# Minibinder design against a tubulin/FtsZ GTPase domain-containing protein

The target is a tubulin/FtsZ GTPase domain-containing protein.

Target sequence: MREIVHIQAGQCGNQIGAKFWEVISDEHGIDPTGTYHGDSDLQLDRISVYYNEATGGKYVPRAILVDLEPGTMDSVRSGPFGQIFRPDNFVFGEPLHRGRRAG

Starting binder: DVKYRAMLSLARWMIRNGLDFQITLIADGILYIPVPIIGKRSARRFTPASIRRNFTRILARYGEFDITDKDYPELGLYEIIIRLKRPLHQ

Folding the sequences together gives this model.
């Protein structure tokens, strides 16, 4: 398996995760809107390790963000890359949904 | 993938106990970055040693794993790197 699965939870967990995605996005030429600005097929192959490709050619982090207390998601969304995350990957105080349903 | 199931079990345990974390399944293992637990008042129930004990117990259900630490004192955190040595039944 080459693709990552990334889960970040709680205030500090999401703060560290937000910085991680900022660095990875900068390194791979992904801007805060999810748009790739490079010209390399090798970069595009490596991007698939960290990101899913969405409609319109946008790259979305392979991240699940778990909110364990109020205010955490607002803080992430107001950050420099806060709009890059898929809204469906935000989880509010619940057990990890994928492990129960995906099986 | 046994590593994925192990990672989800660790994440589930941490969420149940209200621990802040970052955990990532990568090609050769599981990368865990805890909150600075030592500074939190709720962390009196969860020390780094107790987390490693619980991780060891949970991981044993899936196979033999190596667990190592990496310290980042400039950031006030450490990370735990977990690598699968041998699955139980594969």

The structures and binding effects described here are all predictions rather than measurements, and may be mistaken.

## 1. L75E

L75E is predicted to be helpful, and this candidate becomes the baseline. Binder position 75 lies in a loop, where neither leucine nor glutamate keeps a stable contact with the target. Contacts do not explain the gain, though a charged side chain may suit this loop better than a greasy one.

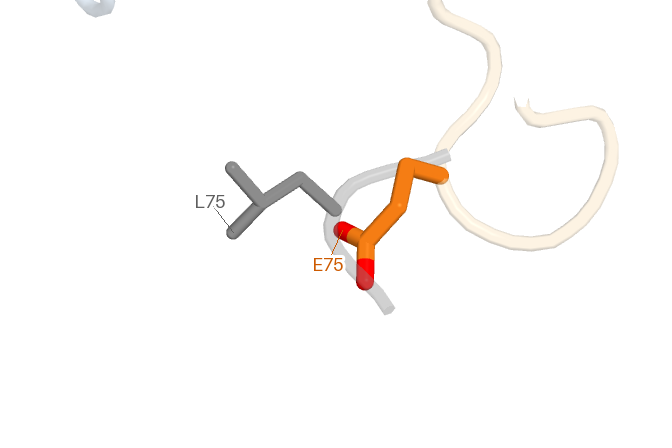
L75E, with the old side chain in gray and the new in orange; target residues, blue in other close-ups, are too distant to appear. Each close-up shows one of several predicted models, with close polar atoms joined by dashes; the text goes by what most predictions agree on, which may be fewer bonds.

## 2. I38P

I38P is predicted to be harmful. The binder's loop isoleucine grazes target C12, whereas proline makes no lasting contact. Elsewhere, binder T24 gains packing against target I4, but binder Q22 loses target F20. Proline may restrict the loop unfavorably.

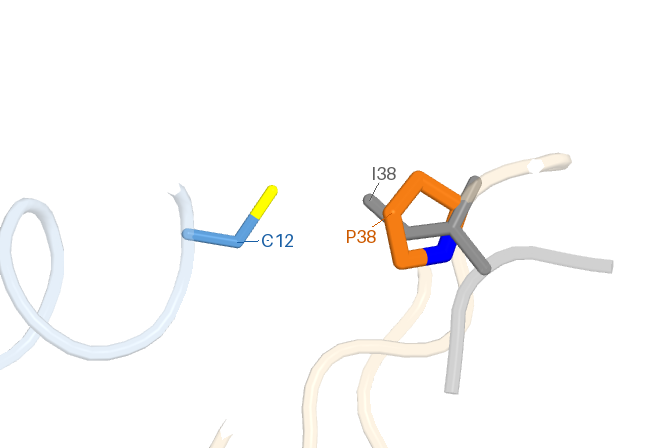
I38P, shown with target C12.

## 3. P36T

P36T, in the binder's second strand, is predicted to be damaging. Proline rests against target C12 and I16, both helical residues, and threonine holds neither. Binder D20 also loses its hydrogen bond to the target G13 backbone, and binder Q22 leaves target F20. The compact proline ring probably fits this helix better.

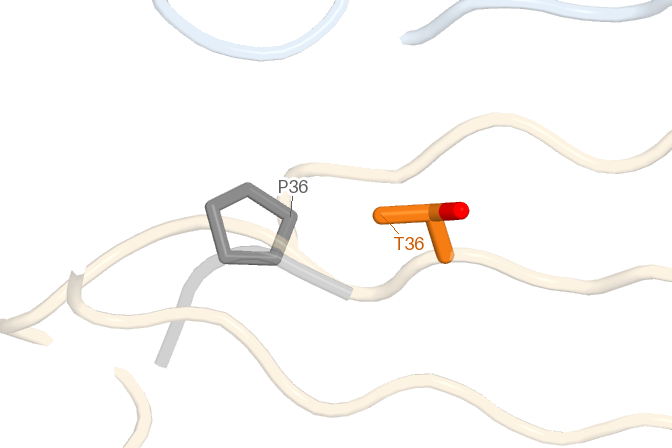
P36T, with the old binder laid onto the new pose and no target residue near enough to draw.

## 4. R12Y

The change R12Y is predicted to be very harmful. In the binder's first helix, arginine brushes target L96, while tyrosine brushes target P95 instead. Binder M7 and T24 gain packing on target I7 and I4, respectively. However, binder D20 and Q22 lose their hydrogen bonds to the target backbone at G13 and G17, and Q22 separates from target F20. A peripheral change thus seems to shift the wider interface.

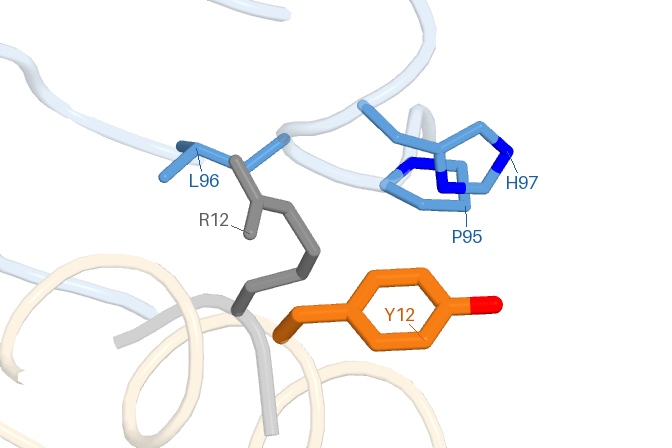
R12Y beside target P95, L96 and H97.

## 5. I38Y

I38Y is predicted to be severely damaging. The binder loop gives up its light contact with target C12. Also lost are the hydrogen bond from binder D20 to target G13 and the packing of binder Q22 and I23 on target F20 and I7. With proline also unfavorable, isoleucine may matter mainly for shaping the loop.

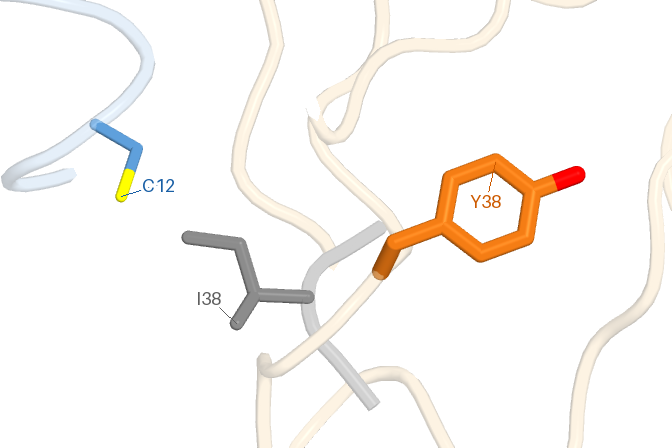
I38Y, shown with target C12.

## 6. I23Q

I23Q is predicted to be highly damaging. In the binder's first strand, I23 pairs with target I7 through a backbone hydrogen bond and also packs against it. With glutamine, the binder cannot be placed reliably. Glutamine offers the same backbone groups, so the likely cause is a polar side chain in a hydrophobic site.

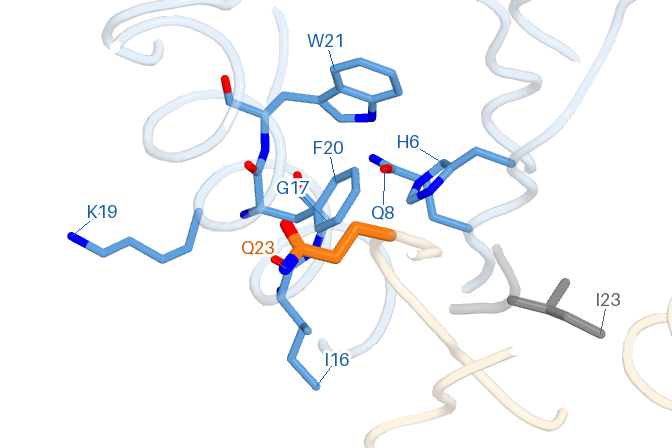
I23Q laid onto the earlier design's pose, with target H6, Q8, I16, G17, K19, F20 and W21.

## 7. P36V

The P36V change is predicted to be harmful. Valine fails to keep proline's contacts with target C12 and I16, and binder M7 comes away from target V5. Valine resembles threonine in shape but is nonpolar, which suggests that hydrophobicity alone cannot replace the ring.

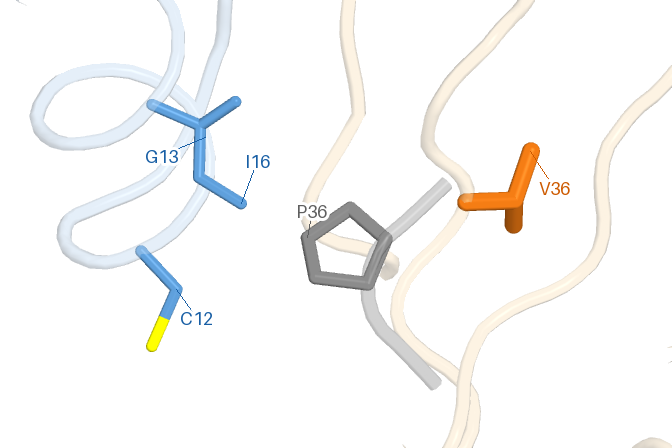
P36V near target C12, G13 and I16.

## 8. L25V

Shortening a side chain in the binder's first strand with L25V is predicted to be damaging. Both residues pack against target V5 and form a backbone hydrogen bond with it. The losses lie along the strand, where binder Q22 and I23 no longer pack on target F20 and I7. Leucine's extra reach may help seat the whole strand.

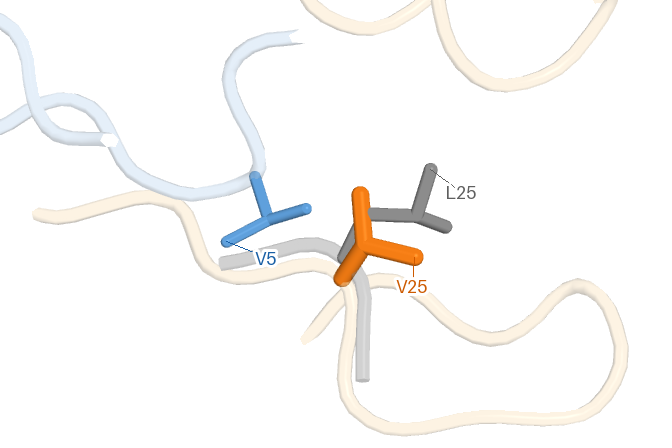
L25V beside target V5.

## 9. I23V

I23V is predicted to be very harmful. Isoleucine's backbone pairing and packing with target I7 give way to an uncertain binding arrangement. Valine is hydrophobic, favors strands and is only one carbon smaller, so this position appears to depend on size as well as nonpolar character.

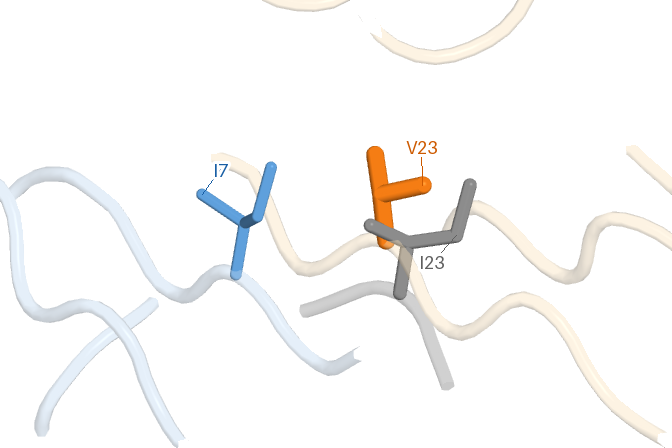
I23V beside target I7.

## 10. P36I

P36I is predicted to be strongly damaging. The baseline has proline against target C12 and I16, while this candidate yields no dependable complex. Threonine, valine and isoleucine all branch close to the backbone, and none seems able to reproduce the local shape that proline sets.

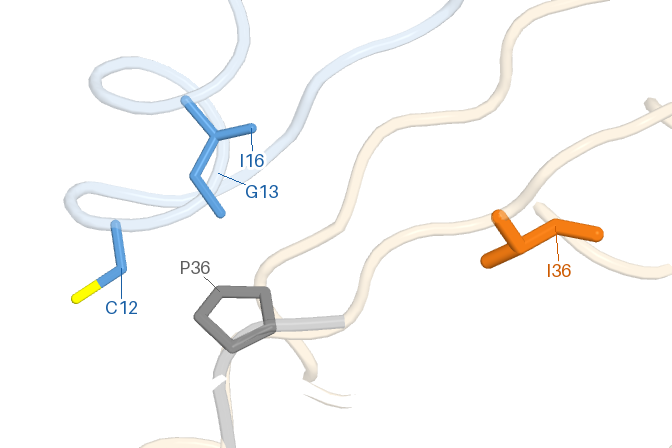
P36I laid onto the earlier design's pose, with target C12, G13 and I16.

## 11. R12M

R12M is predicted to be severely harmful. Arginine only skims target L96, yet with methionine the binder's placement becomes unreliable. That faint contact hardly explains so large an effect. Methionine and tyrosine both remove a positive charge, which may support the binder's fold or its attraction to the target.

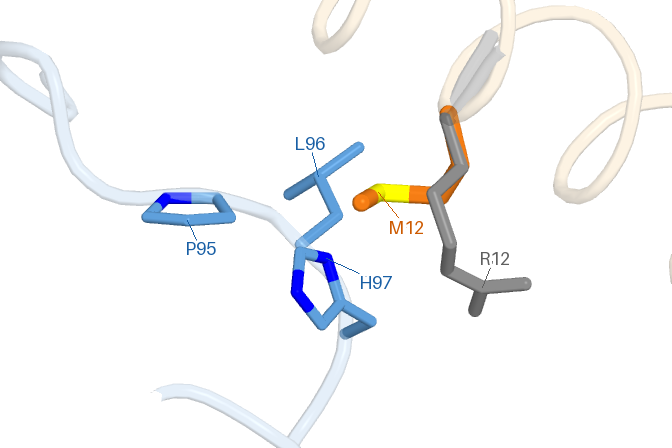
R12M laid onto the earlier design's pose, with target P95, L96 and H97.

## 12. A11L

A11L, in the binder's first helix, is predicted to be very damaging. Alanine just reaches target I7, and the leucine candidate has no trustworthy binding mode. There is probably too little room here for the larger side chain.

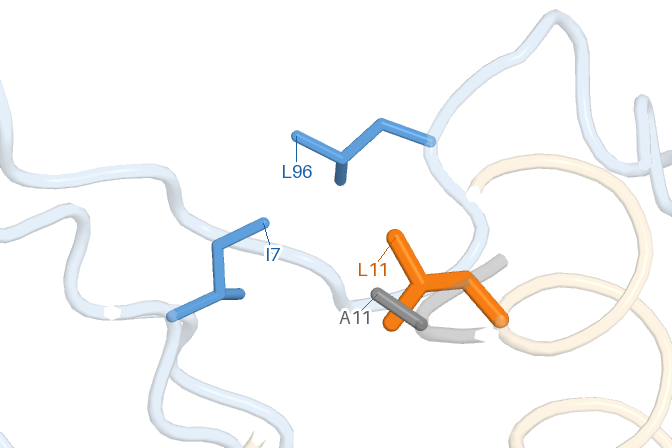
A11L with target I7 and L96.

## 13. P34F

P34F is predicted to be advantageous and joins L75E in the baseline. Proline, in the binder's second strand, packs against target I16, while phenylalanine has no persistent target contact. The gains appear elsewhere: binder Y4, M7 and T24 now pack on target V5, I7 and I4, respectively. The benefit therefore looks indirect, perhaps because the aromatic ring adjusts how the binder's first helix and strand meet the target.

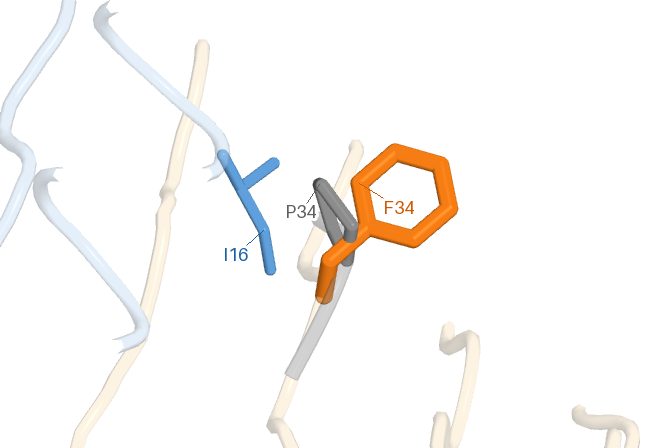
P34F, shown with target I16.

## 14. A11L

On the baseline that now includes P34F, A11L is predicted to be highly harmful. Alanine still lightly touches target I7, and leucine again leaves the complex poorly defined. The same result in both backgrounds supports the idea of a tight space.

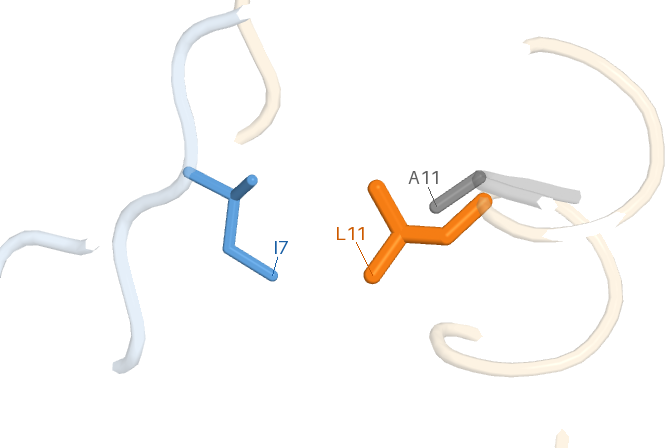
A11L with target I7.

## 15. T24Y

T24Y is predicted to be severely damaging. Threonine, in the binder's first strand, packs against target I4 and hydrogen-bonds to target H6, a pairing that suits a small side chain with both a methyl and a hydroxyl. The tyrosine candidate cannot be positioned with confidence. Its ring probably crowds the site and carries the hydroxyl too far out.

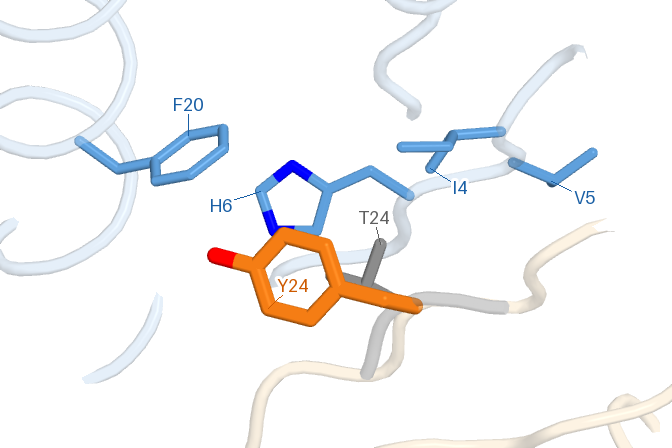
T24Y among target I4, V5, H6 and F20.

## 16. Q22T

Q22T is predicted to be helpful and is carried forward. In the binder's first strand, glutamine packs on target H6 and hydrogen-bonds to the backbone of target G17. Threonine instead nestles against Q8 in the target's strand and G13 and I16 in its helix. A short, strand-favoring side chain may fit this junction well enough to outweigh the lost hydrogen bond.

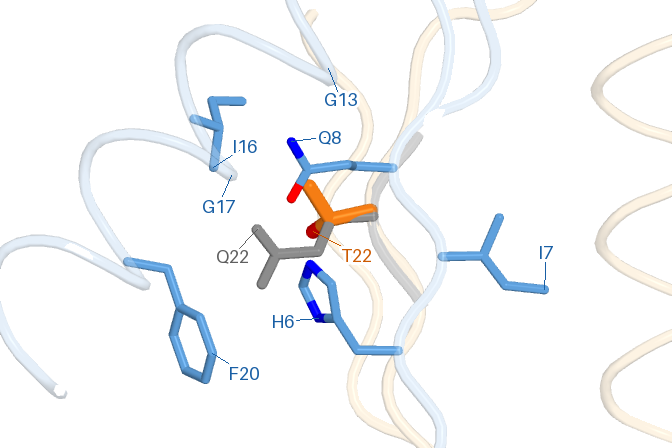
Q22T among target H6, I7, Q8, G13, I16, G17 and F20.

## Final design

The best candidate is L75E+P34F+Q22T. It is predicted to be far better than the starting binder, and its interface is modelled with confidence.

Final sequence: DVKYRAMLSLARWMIRNGLDFTITLIADGILYIFVPIIGKRSARRFTPASIRRNFTRILARYGEFDITDKDYPEEGLYEIIIRLKRPLHQ

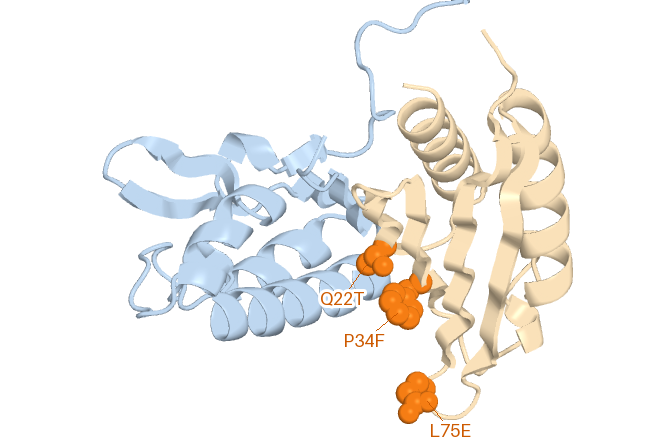
The whole final complex, with the target in pale blue, the binder in pale orange and the changed side chains as orange spheres.

## What this target wants from a binder

The predictions favor a binder strand laid alongside the target's strand, with binder F21, I23 and L25 making backbone hydrogen bonds to target A9, I7 and V5. All three are hydrophobic, with isoleucine strongly preferred at 23 and leucine preferred over valine at 25. Between them, threonines suit binder position 22, against target Q8, G13 and I16, and position 24, against target I4 and H6.

Around this strand, binder D20 hydrogen-bonds to the backbone of target Q11 and C12. Binder P36 covers target C12 and I16, with binder L77 also reaching I16. On the binder's first helix, Y4 and M7 pack against the target strand and I15 meets target L96.

The predictions also favor binder R12, F34, I38 and E75, despite their having little or no target contact. They argue against bulk at binder positions 11 and 24, a smaller or polar residue at 23, shortening L25, removing the charge at 12, and replacing P36 with a branched side chain.